Designing a minibinder against a TetR/AcrR family protein

The target is a TetR/AcrR family transcriptional regulator C-terminal domain-containing protein from Bacilli.

Target sequence: MGMSQFSKRAFADAFENMLISTPIEKIRITHLAKKVGTSPQTFYYHFKDKYDLIAWIYLQDYANVTSNQTQTFSATQLLQMNMVLHQRKHFYRKVFTDQSQNAIEGYAITHQMKHLRKAVTEWQSSPITIDQEMAILYHQYGVLNLFKDWLFDRLPIDVHTLSQFQYDRTPDFLKKALNSDDFENLQ

Starting binder sequence: MFTVDEFIKEAGKLISLVVKHMPEKEQLADDLADLIEKAVKGEMSRDDANLYKKIKKEVVERLYAEQ

Predicted starting complex, target first:
Amino acid sequence: MGMSQFSKRAFADAFENMLISTPIEKIRITHLAKKVGTSPQTFYYHFKDKYDLIAWIYLQDYANVTSNQTQTFSATQLLQMNMVLHQRKHFYRKVFTDQSQNAIEGYAITHQMKHLRKAVTEWQSSPITIDQEMAILYHQYGVLNLFKDWLFDRLPIDVHTLSQFQYDRTPDFLKKALNSDDFENLQ
Amino acid sequence: MFTVDEFIKEAGKLISLVVKHMPEKEQLADDLADLIEKAVKGEMSRDDANLYKKIKKEVVERLYAEQ
Repeated sequence: MGMSQFSKRAFADAFENMLISTPIEKIRITHLAKKVGTSPQTFYYHFKDKYDLIAWIYLQDYANVTSNQTQTFSATQLLQMNMVLHQRKHFYRKVFTDQSQNAIEGYAITHQMKHLRKAVTEWQSSPITIDQEMAILYHQYGVLNLFKDWLFDRLPIDVHTLSQFQYDRTPDFLKKALNSDDFENLQ
Repeated sequence: MFTVDEFIKEAGKLISLVVKHMPEKEQLADDLADLIEKAVKGEMSRDDANLYKKIKKEVVERLYAEQ
């Protein structure tokens, strides 16, 4: 229902607010639901746990960049993504220093892989191969970890250099899949 | 046996029931949330399953007693 996105956004906003003063491990779903004015059951209808919510926030930042249908997958798109994530840097720095970061990264990788598999499957009109799966996964780990090193000032490079490198290392088949027109794929 | 998704839904309902009917036992809700996290990671032990059963029994008994 249309209320579902409002509920998810309400949880996300409340969670980010609580994170200002409360470490992730001490944020309880019961308190989050109370702050939103809803039940814990409503939270679990939308998210498996609080780390799934954090991954959703990341995916929404990504979606905000890709919602402009005139943009194609490019170094510029990755630059815009990295800049949007950087605007939320205090949130992501807390996320990536928390002892539960592996769970959060697991959700983010899982959700992103689902999206990327779909793009490749539609582009080639056949199931993704194991070699393609491994290539995408390998690339995703690299993208995430270079971003984290940059976010924490461990890479002395600007965001344009980071984004160009991430684009240049994207597997060619994945670039093609991400640049395909859904209309053309339906033909 | 429950899928992970079915477990999350059931345990989430129990958390809501604890909050609504057993506010003095908030730790039960926190324990259930922790069990959900373990289930998602595939890290549920036999002791964790026994704890879940114990909490579920306690919640059910409280709700029945409040009739």

All structures and effects described here come from computation, and none has been measured experimentally.

The first variant carries D30→Y in the binder's second helix and ranks far lower than the starting design. D30 rests against the target's R28, whereas the tyrosine variant cannot be placed reliably on the target, leaving no new contacts to inspect. The starting design remains the template, the best design so far, on which each variant is built.

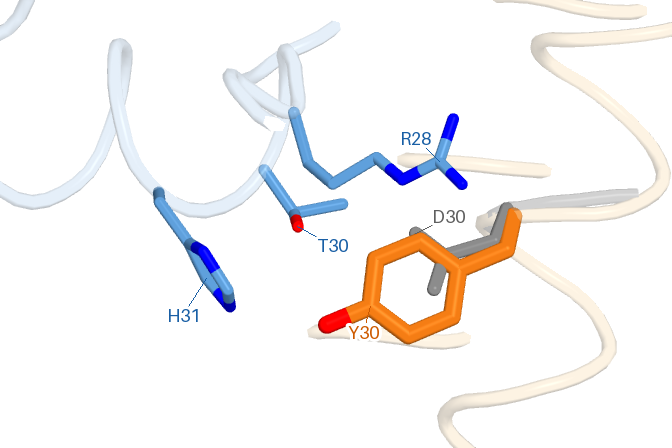
D30→Y is overlaid on the template's pose, with the old side chain in gray, the new one in orange and target residues R28, T30 and H31 in blue. The close-ups each come from a single predicted structure, whose polar contacts are dashed; the discussion ignores those that don't recur across predictions.

One helical turn along, D34→Y underperforms badly in silico. D34 forms a salt bridge with the target's R28, and with tyrosine there is no dependable pose. Losing the negative charge opposite the arginine is a likely cause.

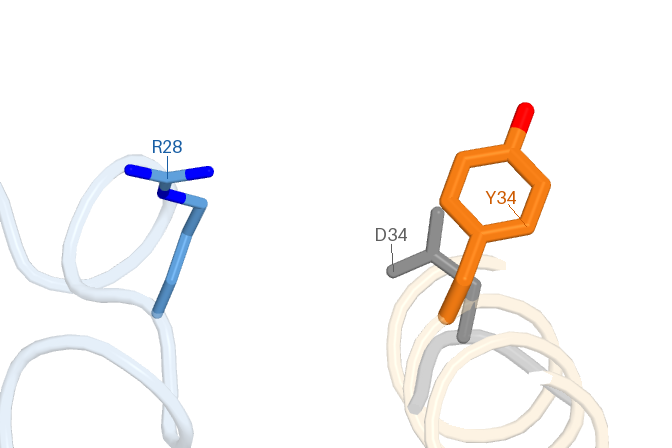
D34→Y is shown beside target residue R28.

In the binder's first helix, S16→H ranks far below the template. The serine hydrogen-bonds to the backbone of the target's Q41, while the variant's placement is uncertain. A histidine ring may be too large to sit so near the target's main chain.

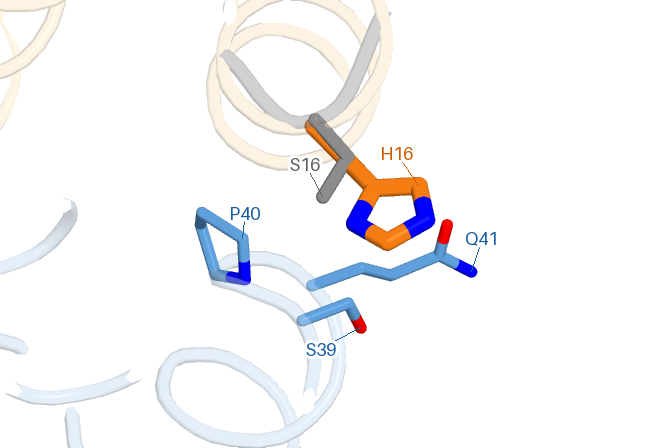
S16→H is overlaid on the template's pose near target residues S39, P40 and Q41.

The next variant combines E26→K with D47→E and outperforms the template. E26, in the second helix, hydrogen-bonds to the target's H31, but K26 has no lasting partner. Position 47, in the third helix, makes no stable target contact with either side chain, and the binder's D5 loses its salt bridge to the target's K48. These contacts do not explain the gain, and neither mutation can be credited alone. Both are carried into the new template.

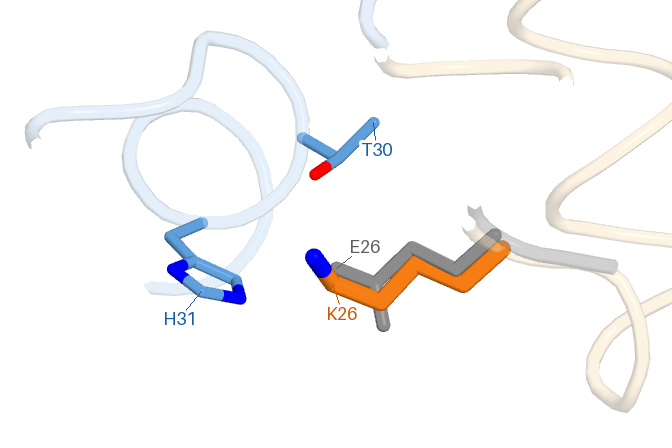
E26→K is shown with target residues T30 and H31.

Pairing I15→H with A33→V gives a much lower rank. In the template, I15 lies against the target's P40 and Y44, and A33 only grazes Y44. The variant has no trustworthy pose. Polar histidine may suit those rings less well than isoleucine does, but the valine could also be responsible.

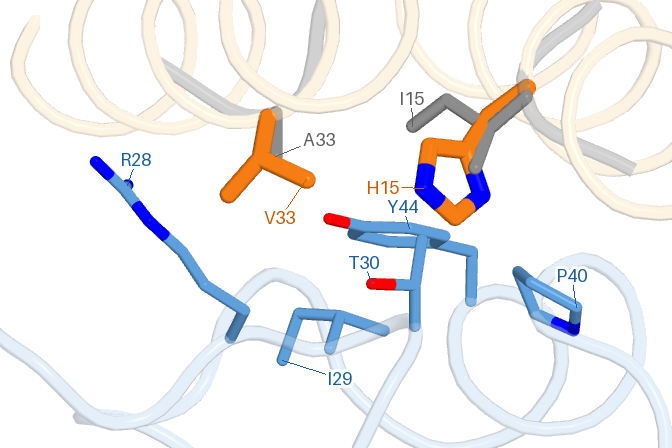
I15→H and A33→V are overlaid on the template's pose among target residues R28, I29, T30, P40 and Y44.

G12→N, in the first helix, underperforms by a wide margin. The glycine just brushes the target's Q41 and Y44, and with asparagine the complex is no longer predicted reliably. Glycine has no side chain, so its value here may lie in leaving room for the target.

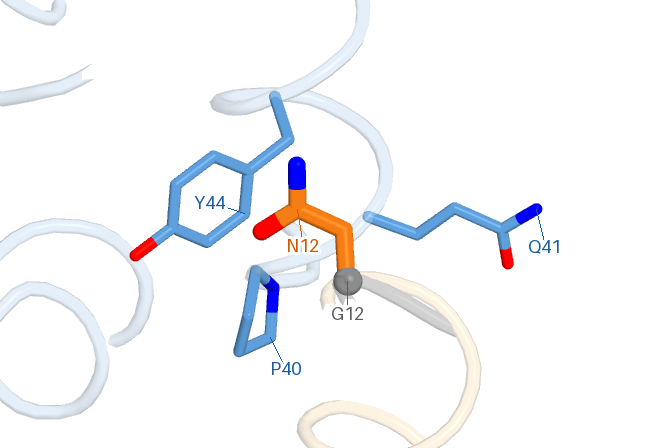
G12→N is overlaid on the template's pose near target residues P40, Q41 and Y44.

With D30→L and E37→F together, the binder ranks far lower. In the current template, D30 both touches the target's R28 and forms a salt bridge with it, while E37 leans on the target's Y51. The variant finds no clear placement. Replacing acids with hydrophobic side chains plausibly mismatches this charged surface, though the effects of the two mutations cannot be separated.

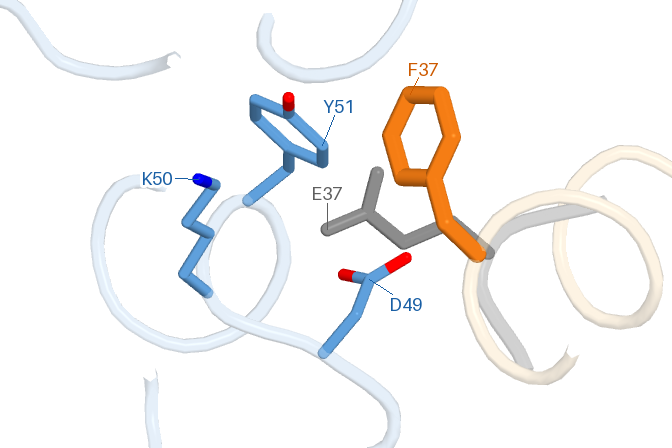
E37→F is overlaid on the template's pose near target residues D49, K50 and Y51.

E37→I alone also falls far below the template. Glutamate reaches the target's Y51, but isoleucine yields no reliable pose. A branched, nonpolar side chain may be a poor neighbor for the target's charged D49 and K50.

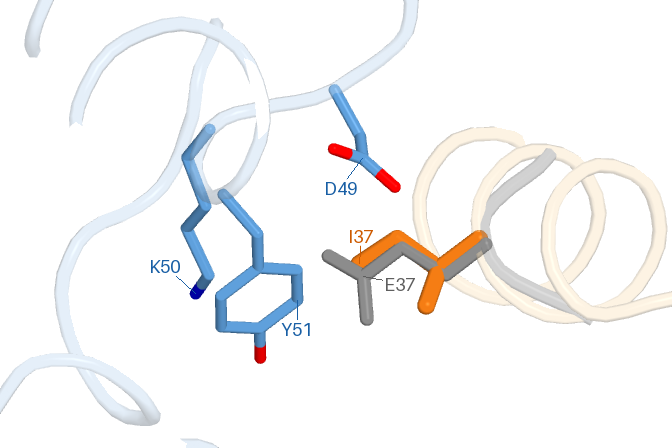
E37→I is overlaid on the template's pose beside target residues D49, K50 and Y51.

Back in the first helix, S16→A strongly underperforms. Alanine lacks the hydroxyl that serine offers to the backbone of the target's Q41, and the binder's position becomes uncertain. Small size alone appears insufficient here.

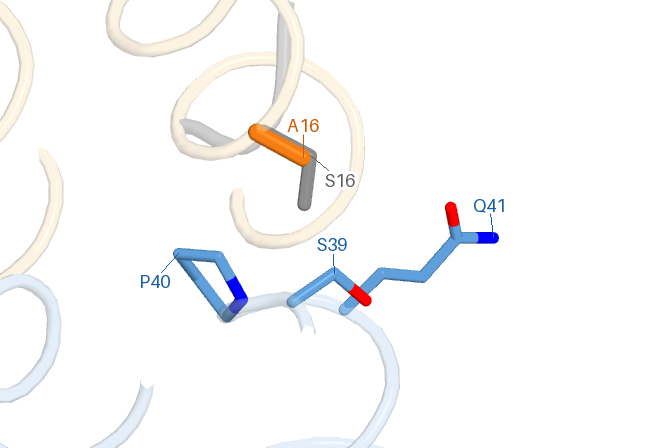
S16→A is overlaid on the template's pose beside target residues S39, P40 and Q41.

The E37→D variant ranks much lower. It keeps the charge but shortens the side chain that meets the target's Y51, and no convincing pose emerges. Taken with the isoleucine result, this suggests that position 37 needs reach as well as polarity.

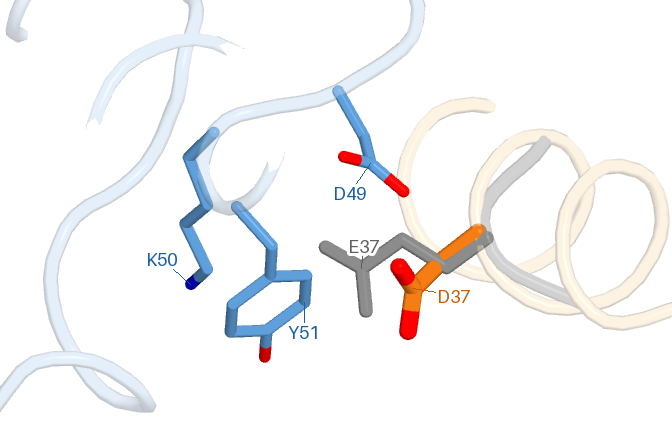
E37→D is overlaid on the template's pose with target residues D49, K50 and Y51.

S16→D underperforms heavily in silico. Aspartate retains the hydrogen bond to the backbone of the target's Q41, presses against that residue and adds a hydrogen bond to the target's S39. These contacts do not account for the drop, although confining a charge at the interface may be costly. Extra contacts need not make a better design.

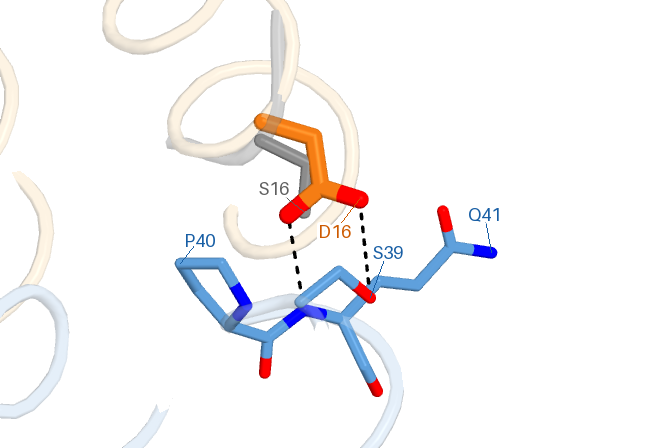
S16→D is shown with target residues S39, P40 and Q41.

In the second helix, D34→Q ranks lower than the template. The salt bridge to the target's R28 disappears, glutamine finds no consistent partner, and the binder adopts a different pose. Since tyrosine and glutamine are both neutral and both underperform, the charge of D34 probably helps orient the binder.

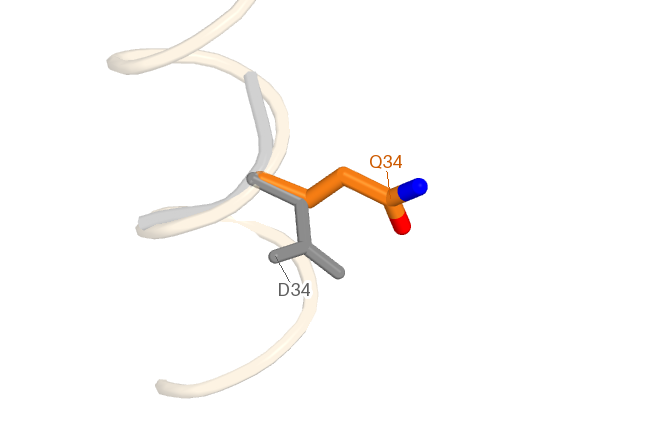
D34→Q is shown with the old binder overlaid on the new pose, where no target residue is near enough to draw.

A33→E, in the same helix, outperforms the template. Where alanine only skims the target's Y44, glutamate lies along the target's R28 and I29, forming a salt bridge with R28 and a hydrogen bond to the I29 backbone. Its length likely lets the carboxylate reach polar partners unavailable to a methyl group. This variant becomes the template.

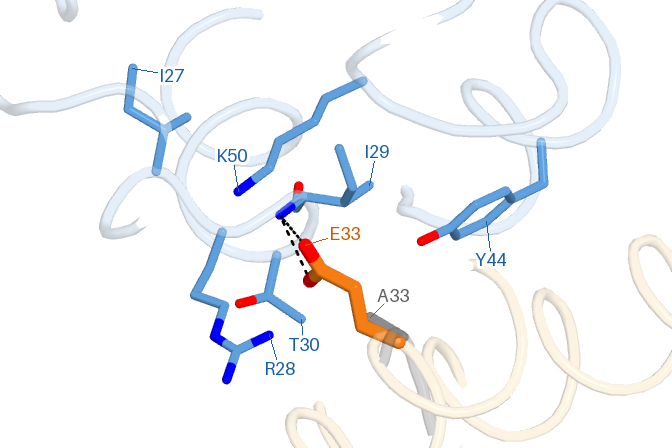
A33→E is shown among target residues I27, R28, I29, T30, Y44 and K50.

On this template, E33→L ranks far lower. Leucine has comparable bulk, but its side chain can form neither the salt bridge to the target's R28 nor the hydrogen bond to the target's I29. The variant cannot be placed with confidence. The benefit of glutamate therefore seems to come from its carboxylate more than from filling space.

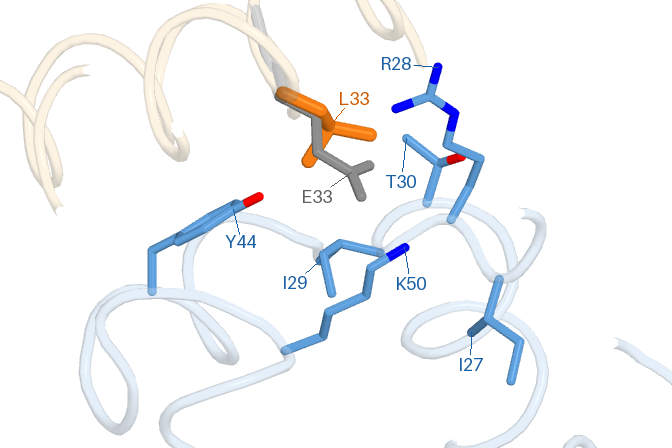
E33→L is overlaid on the template's pose among target residues I27, R28, I29, T30, Y44 and K50.

D30→Y, made on the current template, ranks higher and is kept. Tyrosine gives up aspartate's salt bridge to the target's R28 but still rests against it, gaining a backbone hydrogen bond with R28 and a hydrogen bond to the target's H31. The binder's E33 also gains hydrogen bonds to the side chain and backbone of the target's T30.

The same mutation ranks far lower on the starting design, so its effect depends on context. One reading is that E33 now pairs with the target's R28 and frees position 30 for another role. The two templates also differ at positions 26 and 47, however, so this remains an inference.

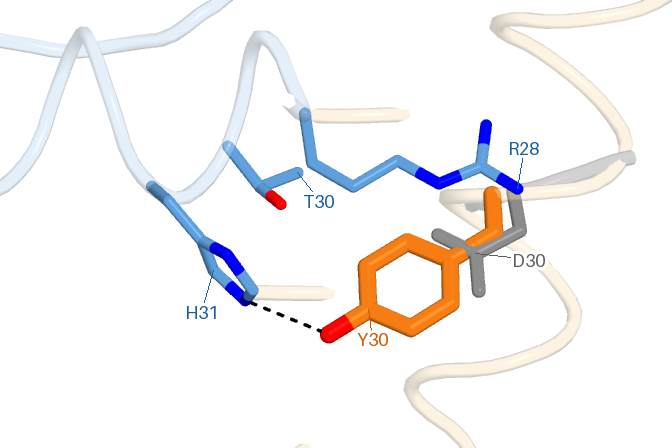
D30→Y is shown with target residues R28, T30 and H31.

The best design overall carries E26→K, D30→Y, A33→E and D47→E. It ranks far higher than the starting design, and its interface is predicted with confidence.

Final binder sequence: MFTVDEFIKEAGKLISLVVKHMPEKKQLAYDLEDLIEKAVKGEMSREDANLYKKIKKEVVERLYAEQ

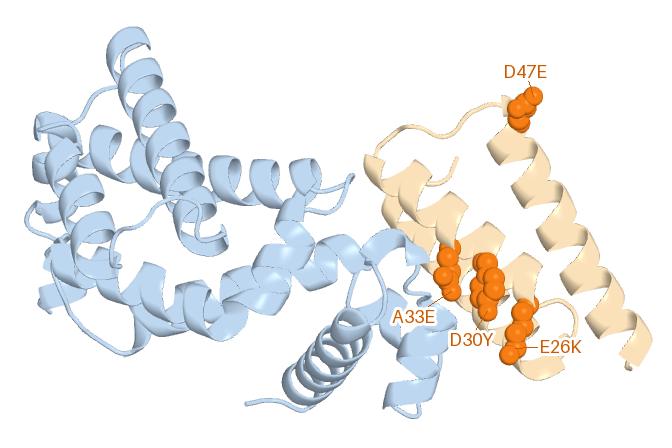
The whole final complex is shown with the target in pale blue, the binder in pale orange and the side chains that differ from the start as orange spheres.

The predictions favor a binder that meets this target with its first two helices. On the first, hydrophobic side chains provide the packing: I8 against the target's Y44 and K48, I15 against its P40 and Y44, and V19 against its T30. The binder's K13 lies against the target's Q41. Of these binder positions only 15 is varied, and never alone, so their roles rest mainly on the modelled structure. Nearby, the predictions prefer glycine to asparagine at position 12, and serine's small, neutral hydroxyl to histidine, alanine or aspartate at 16.

On the second helix, they favor acids around the target's R28: aspartate at 34 and glutamate at 33, which also reaches the target's I29 and T30. Position 37 does best with glutamate, which in the final model touches the target's D49 and forms a salt bridge with its K50. The binder's I36 adds packing against the target's Y44, as V40 does against its K48 and D49. The predictions discourage replacing these acids with neutral side chains or shortening E37, and they favor tyrosine at 30 only in the design that already carries K26, E33 and E47.